# Changing a nanobody against a Bodo saltans heat shock protein

The target is a putative heat shock protein 20 from Bodo saltans.

Target sequence: MKQMGGSSRYFAMTSSGWQPTTDVVQSERGYRVVTDLAGVKKDDIDVTMENNKLCISGNRPLPEWAQKDHSIVMNERGYGRFERCLQLPNAVQESTLRAALSDGVLEVTMDKIPTTTANTVRGANHIKID

Starting nanobody, numbered sequentially along its chain: EVQLVESGGGLVQPGGSLRLSCAASGRTSSIYVMAWFRQAPGQEREFVAGINRVFDRTLYADSVRGRFTNSRDNSKNTLYLQMNSLRAEDTAVYYCAAGRRASGRPSPDPSSYDYWGQGTLVTVSS

Co-folded model of the target and the binder:
Amino acid sequence: MKQMGGSSRYFAMTSSGWQPTTDVVQSERGYRVVTDLAGVKKDDIDVTMENNKLCISGNRPLPEWAQKDHSIVMNERGYGRFERCLQLPNAVQESTLRAALSDGVLEVTMDKIPTTTANTVRGANHIKID
Amino acid sequence: EVQLVESGGGLVQPGGSLRLSCAASGRTSSIYVMAWFRQAPGQEREFVAGINRVFDRTLYADSVRGRFTNSRDNSKNTLYLQMNSLRAEDTAVYYCAAGRRASGRPSPDPSSYDYWGQGTLVTVSS
Repeated sequence: MKQMGGSSRYFAMTSSGWQPTTDVVQSERGYRVVTDLAGVKKDDIDVTMENNKLCISGNRPLPEWAQKDHSIVMNERGYGRFERCLQLPNAVQESTLRAALSDGVLEVTMDKIPTTTANTVRGANHIKID
Repeated sequence: EVQLVESGGGLVQPGGSLRLSCAASGRTSSIYVMAWFRQAPGQEREFVAGINRVFDRTLYADSVRGRFTNSRDNSKNTLYLQMNSLRAEDTAVYYCAAGRRASGRPSPDPSSYDYWGQGTLVTVSS
């Protein structure tokens, strides 16, 4: 019997519905969030960003074959409503949020807000900046 | 917080053209979807067209497909609705709406939108 670890900042509080598997990668420029949504149509996906929390939600309907005269033998796939929320550590430029669905994989990208890099570079040897 | 201001309504003859504008101001960075609705007297508010910039997707109501076109001004948070081949049944108050949920399909349901403009009247009459 597998034990899930305690809650982490990426392990959302979605105790209902199914949670699609997700990778998050980052660079100095931004984040890329990659989520497996096989069988989910673009029209059935919602993306929101509020207070640096990205939420991907939607619905994967039961297939017609699963709704008629069948009994479950193994049911590892999630169906119905899904939601995955991720609190991002760095502030992001919400206007750069973009999403694309290809081959059942949703990719969400966004740019980080430039930090005080200009101040860091200018103040590399001094703080007389002002 | 977010204000939407429509403009460009007016009187136009059947077969004519008109361009509506919706300027968004305030905290607009989290506005992911914008849409046009219209309401004729005695009717419920009807979805016309919507755009989701996160998925780069535009949706049109069947009644306007092929006649109406969305476009953007790259310099601003301004959405335009180019209305061509106008008909009497296009007469309505047109409302701009905006939302913070980037649905893969812009929702035809008015309750899905967080912000609304005051409307601009379009009258198509000979």

All structures and binding effects here are computed rather than measured, so they may be mistaken.

## Trial 1: S30F, R105G

With the starting nanobody as the baseline, what follows from S30F in CDR1 and R105G in CDR3?

Result: The pair is predicted to be very harmful. In the baseline, the binder's S30 rests against target E94, and its R105 forms a salt bridge with target D43. The variant cannot be placed reliably on the target. A bulky ring may fit poorly beside E94, or glycine may loosen CDR3, but the two effects cannot be separated.

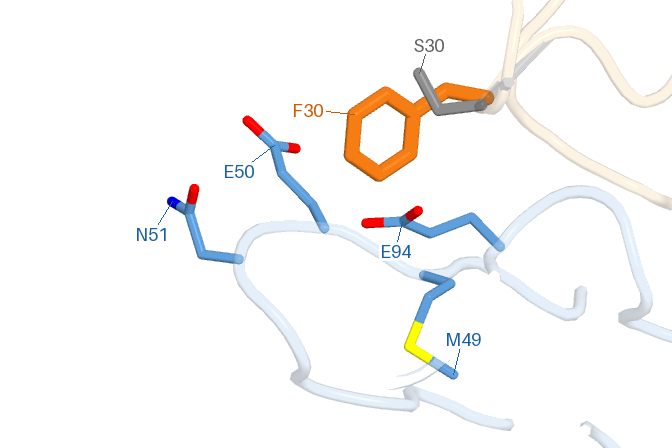
S30F near target M49, E50, N51 and E94, with the old side chain in gray, the new one in orange and target residues in blue. Throughout, dashed lines are the polar contacts of just the one model drawn; the text goes by what most predictions agree on, which may be fewer bonds.

## Trial 2: S29H, R53H, G104N, R105V

How does the nanobody fare with S29H, R53H, G104N and R105V together?

Result: This set is predicted to be severely damaging. The binder's S29 only grazes target E94 and S95, R53 hydrogen-bonds to the S95 backbone, and R105 pairs with D43. Binder G104 makes a backbone hydrogen bond with target I45, where adding a side chain could be awkward. No dependable complex emerges, and no single change can be blamed.

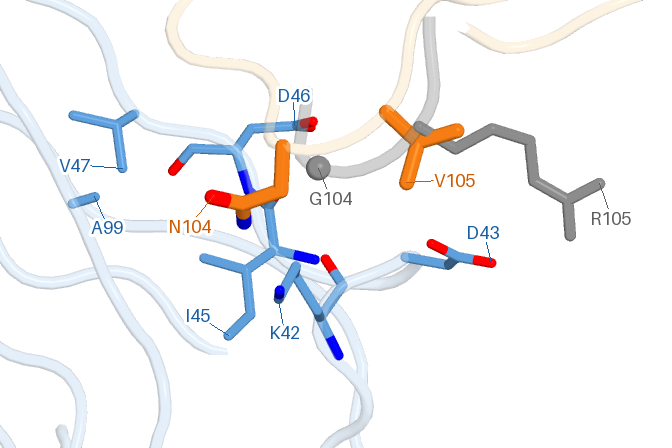
G104N and R105V, overlaid on the baseline pose, near target K42, D43, I45 and D46.

## Trial 3: A102R

What does A102R, in CDR3, do on its own?

Result: It is predicted to be very harmful. The binder's A102 sits against target V47, and their backbones are hydrogen-bonded. With arginine, the model finds no convincing arrangement. Backbone pairing holds chains close together, so a long, charged side chain probably has too little room beside this hydrophobic strand residue.

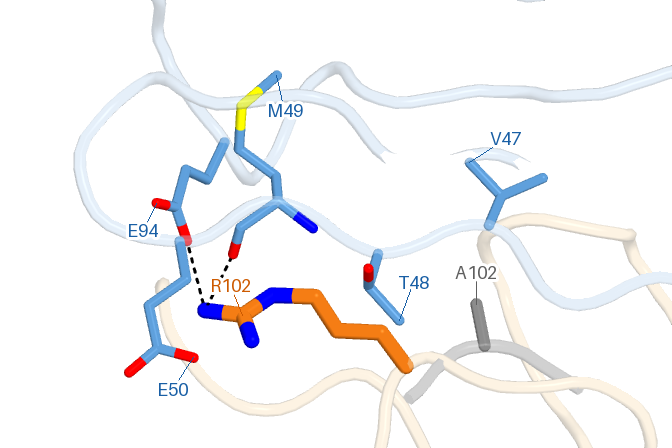
A102R near target V47, T48, M49, E50 and E94.

## Trial 4: V54I, R101H

What happens when V54I in CDR2 accompanies R101H in CDR3?

Result: The combination is predicted to be highly damaging, leaving the binding mode uncertain. Binder V54 nestles against target L97, R98 and A99, sharing a backbone hydrogen bond with A99. Binder R101 lies along target D46 and T48 and forms a salt bridge with D46. Isoleucine may overfill a snug site, or the shorter, mostly neutral histidine may suit the acidic strand less well.

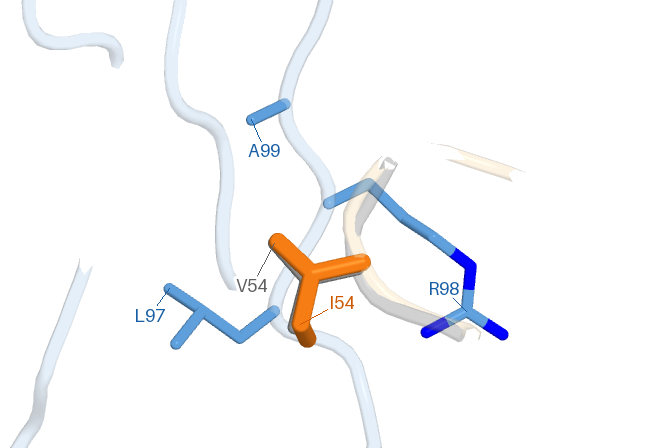
V54I beside target L97, R98 and A99.

## Trial 5: V54S, R101L

How do V54S and R101L compare with the baseline?

Result: They too are predicted to be very harmful. Serine offers less hydrophobic surface to target L97 and A99, while leucine removes the positive charge next to target D46. Either could explain why no trustworthy complex forms in the model.

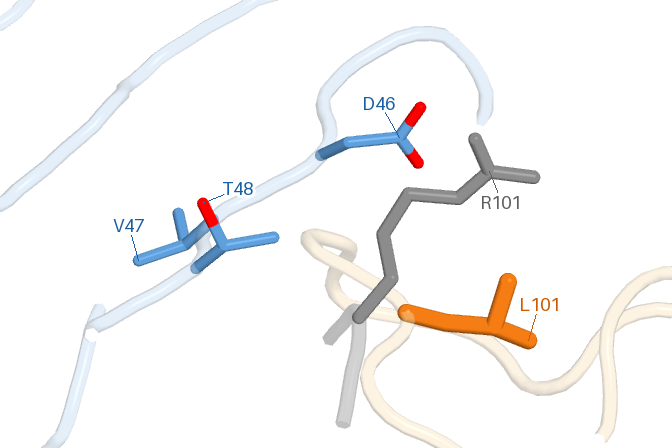
R101L, overlaid on the baseline pose, beside target D46, V47 and T48.

## Trial 6: R100G

What is the effect of R100G alone, in CDR3?

Result: This change is predicted to be severely damaging, and the nanobody's placement becomes unclear. Binder R100 only brushes target V47, T48 and E50, so its contacts do not explain so large a loss. The arginine may support the loop's shape or provide general attraction to this acidic region.

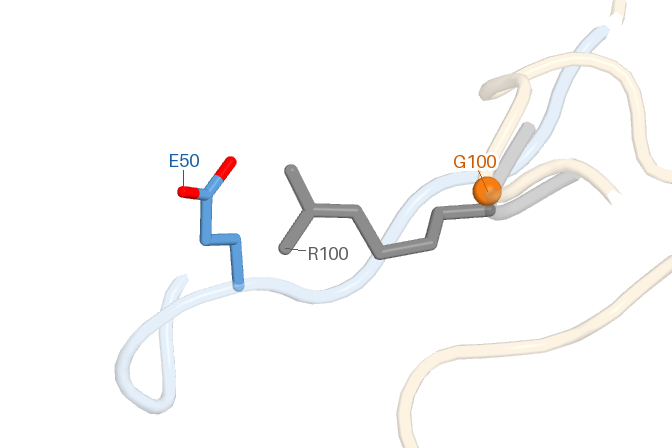
R100G, overlaid on the baseline pose, near target E50.

## Trial 7: S29I, G104T

What comes of combining S29I with G104T?

Result: Together they are predicted to be very harmful, with no reliable docking. Both introduce branched side chains, one at the edge of target E94 and S95, the other where the binder's backbone meets target I45. Glycine can adopt backbone angles that threonine cannot, which may matter here, although S29I could also contribute.

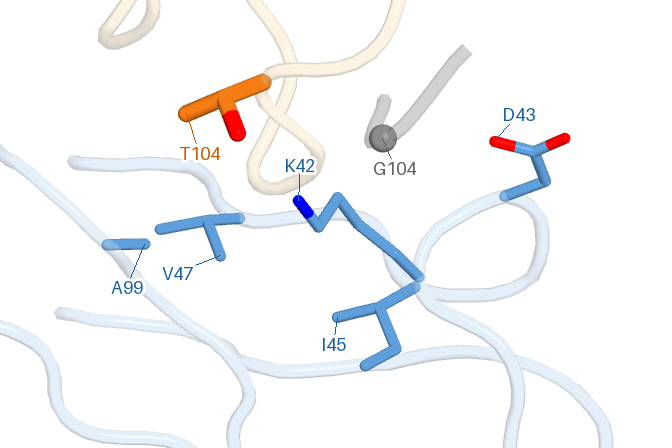
G104T, overlaid on the baseline pose, near target K42, D43, I45 and V47.

## Trial 8: Y32N, F55G, G99D, R105K

How does the design respond to Y32N, F55G, G99D and R105K?

Result: The group is predicted to be highly damaging. Binder Y32 lies against target M49, E94 and L97, while F55 fills a largely hydrophobic patch of target K42, I45, V47, A99 and L106. Removing both rings plausibly explains the lack of a credible complex. Binder G99 has no steady target contact, and R105K keeps the charge near target D43, but neither change can be judged separately.

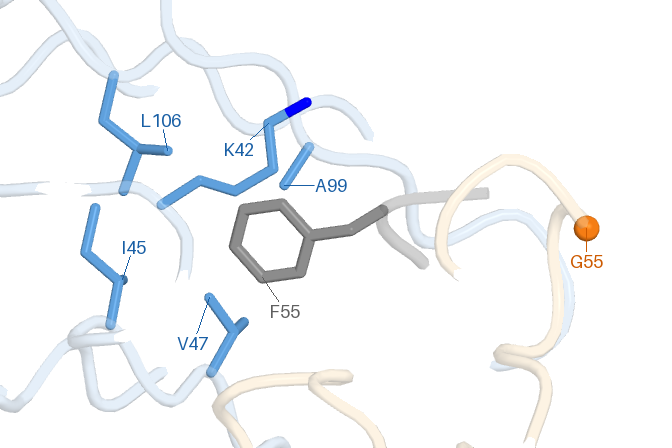
F55G, overlaid on the baseline pose, among target K42, I45, V47, A99 and L106.

## Trial 9: S29W, F55D, R100S, A102K

Where do S29W, F55D, R100S and A102K leave the nanobody?

Result: They are predicted to be very harmful, and the model cannot settle on a complex. F55D puts a charge into the hydrophobic patch around target V47 and L106. A102K and R100S alter positions that have already proved sensitive to single changes, and S29W adds bulk near target E94. Several causes could be at work.

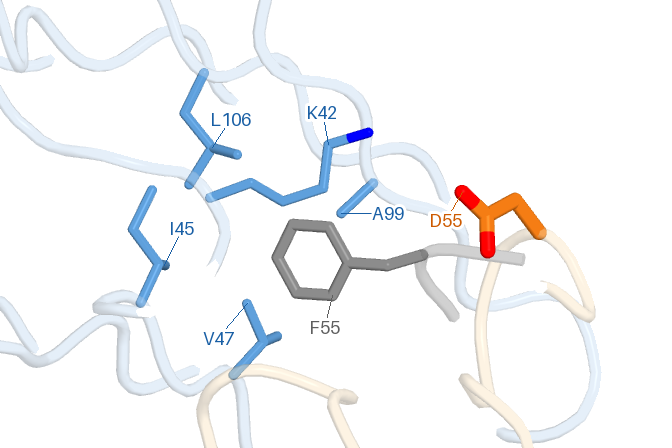
F55D, overlaid on the baseline pose, among target K42, I45, V47, A99 and L106.

## Trial 10: V54L, R100Y, R101F, G104K

What should be expected from V54L, R100Y, R101F and G104K?

Result: This variant's changes are predicted to be severely damaging. Aromatic rings replace the binder's arginines near target D46 and E50, lysine replaces the glycine paired with target I45, and leucine reshapes the contact with target L97 and A99. With no dependable structure, lost charge and crowding both remain possible explanations.

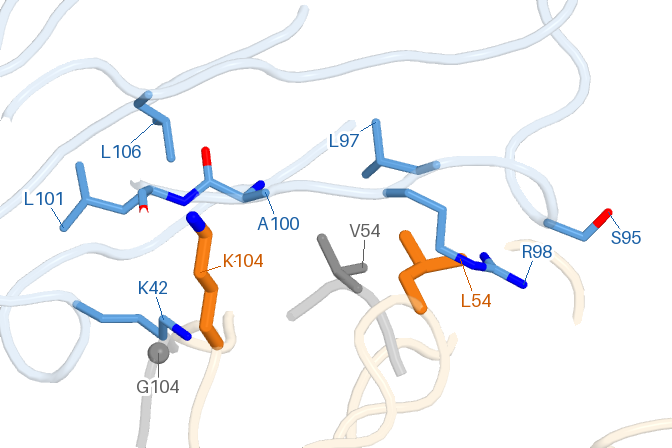
V54L and G104K, overlaid on the baseline pose, with target K42, L97, R98 and L106.

## Trial 11: S30N

What does S30N do by itself in CDR1?

Result: The change is predicted to be helpful, and this variant becomes the baseline. Like serine, the asparagine rests against target E94. The new bonds come from its neighbors: binder S29 now hydrogen-bonds to E94, and binder Y32 to the E94 backbone. A modestly larger polar residue seems to seat CDR1 better against this helix.

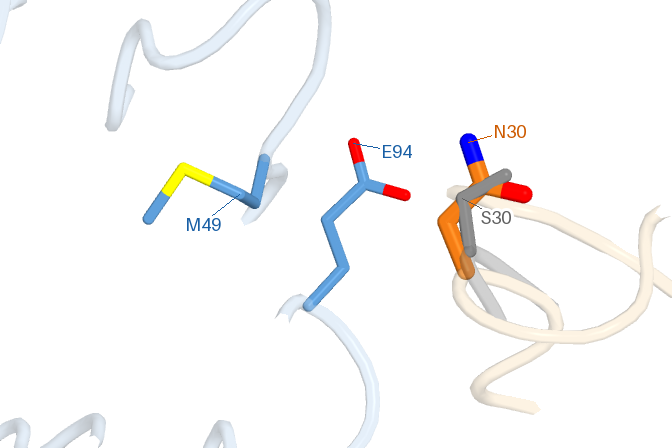
S30N beside target M49 and E94.

## Trial 12: S29D, V54E, A102F, G104W

On the baseline carrying S30N, what do S29D, V54E, A102F and G104W do?

Result: They are predicted to be very harmful, giving no reliable complex. Binder S29 now bonds with target E94 and the S95 backbone, and aspartate there could repel E94. V54E brings charge against target L97 and A99, while the large rings may obstruct backbone pairing with target V47 and I45. Their individual shares are unknown.

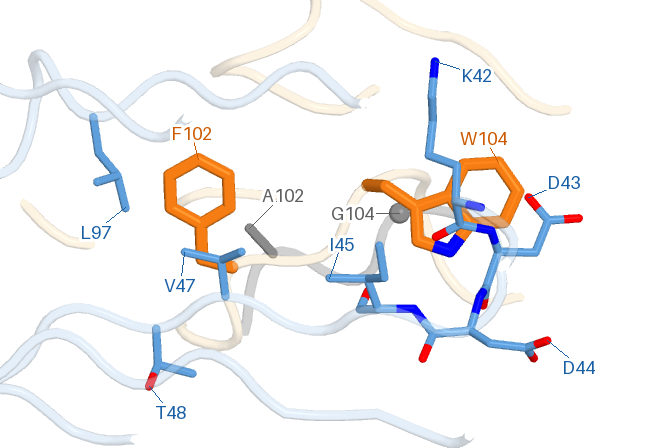
G104W and A102F, overlaid on the baseline pose, near target D43, I45, V47 and T48.

## Trial 13: R53F, R101K

How does R53F in CDR2 work out alongside R101K in CDR3?

Result: The pair is predicted to be advantageous, and both changes join S30N in the baseline. Binder R53 hydrogen-bonds to the backbone of target S95 but sits near the like-charged R98. F53 gives up that bond and only skims target L97 and R98. K101 still lies along target D46 and T48, without the salt bridge. Relief of charge repulsion may outweigh the lost bonds, though neither change is tested alone.

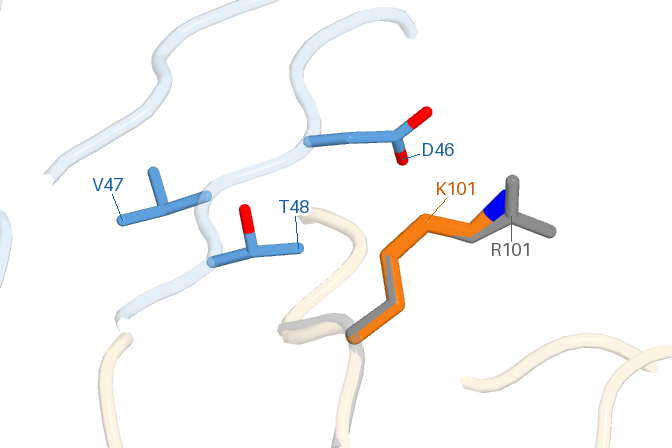
R101K beside target D46, V47 and T48.

## Trial 14: S29T, F55D, R57I, K101E

What happens to this baseline with S29T, F55D, R57I and K101E?

Result: The set is predicted to be highly damaging, and the binding mode is unresolved. F55D again puts charge in the hydrophobic patch, and K101E places an acid beside target D46. These are plausible causes, but R57I also removes a salt bridge with target D43, and S29T alters a hydrogen-bond partner of target E94.

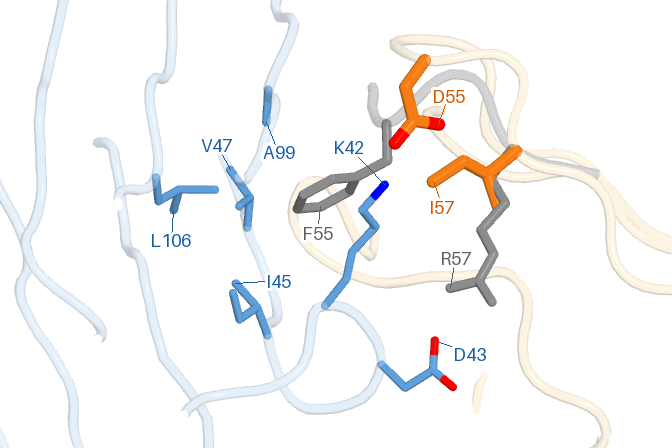
F55D and R57I, overlaid on the baseline pose, near target K42, D43, V47 and L106.

## Trial 15: R57S, R105K, P106S, D109E

What is the outcome of R57S in CDR2 with R105K, P106S and D109E in CDR3?

Result: These changes are predicted to be helpful, and all are kept. The binder's salt bridges from R57 and R105 to target D43 disappear: S57 just grazes target K42, and K105 lightly touches K42 and D43. Binder S106 now hydrogen-bonds to D43, which the proline did not steadily contact. Binder position 109 still has no steady contact.

Elsewhere, binder N30 gains a hydrogen bond to the backbone of target M49, and binder R100 loses a salt bridge it makes with target E50 in the baseline. The new hydrogen bonds may compensate, but no one change can be credited.

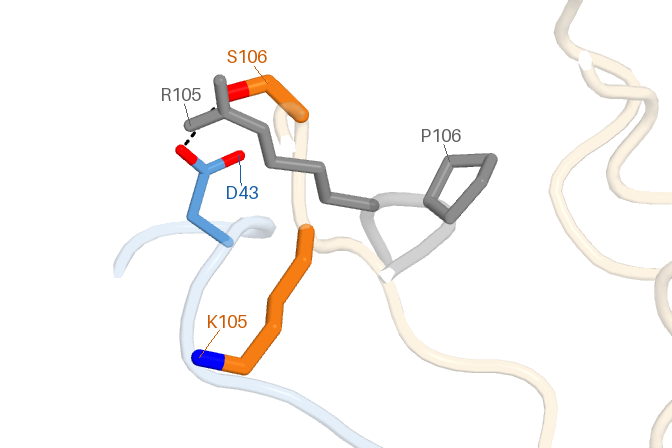
R105K and P106S beside target D43.

## The resulting design

The best design carries S30N, R53F, R57S, R101K, R105K, P106S and D109E. It is predicted to be far better than the start, with a confidently modelled interface.

Final sequence: EVQLVESGGGLVQPGGSLRLSCAASGRTSNIYVMAWFRQAPGQEREFVAGINFVFDSTLYADSVRGRFTNSRDNSKNTLYLQMNSLRAEDTAVYYCAAGRKASGKSSPEPSSYDYWGQGTLVTVSS

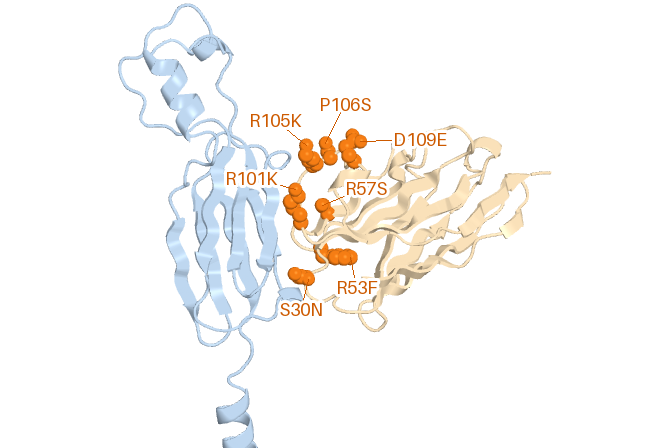
The final complex, with the target in pale blue, the binder in pale orange and side chains that differ from the start as orange spheres.

## What this target wants

The predictions favor backbone pairing with the target's strands: binder A102 with V47, G104 with I45, and V54 with A99. Alanine, glycine and valine are the safest choices, since every variant replacing one fares far worse, although only A102R is tested alone. Binder F55 supplies a ring for the hydrophobic patch around target V47, A99 and L106, and Y32 supplies another against M49 and L97.

Around this core, the models favor compact polar residues: binder S29 and N30 at target E94, S103 at D46, and S106 at D43. They also favor keeping R100 and a long, positive side chain at binder position 101, with neutral phenylalanine at 53 near target R98. Salt bridges to D43 and D46 appear dispensable.

The predictions argue against bulk at binder positions 102 and 104, glycine at 100, acids at 55 or 101, and loss of the rings at 32 and 55.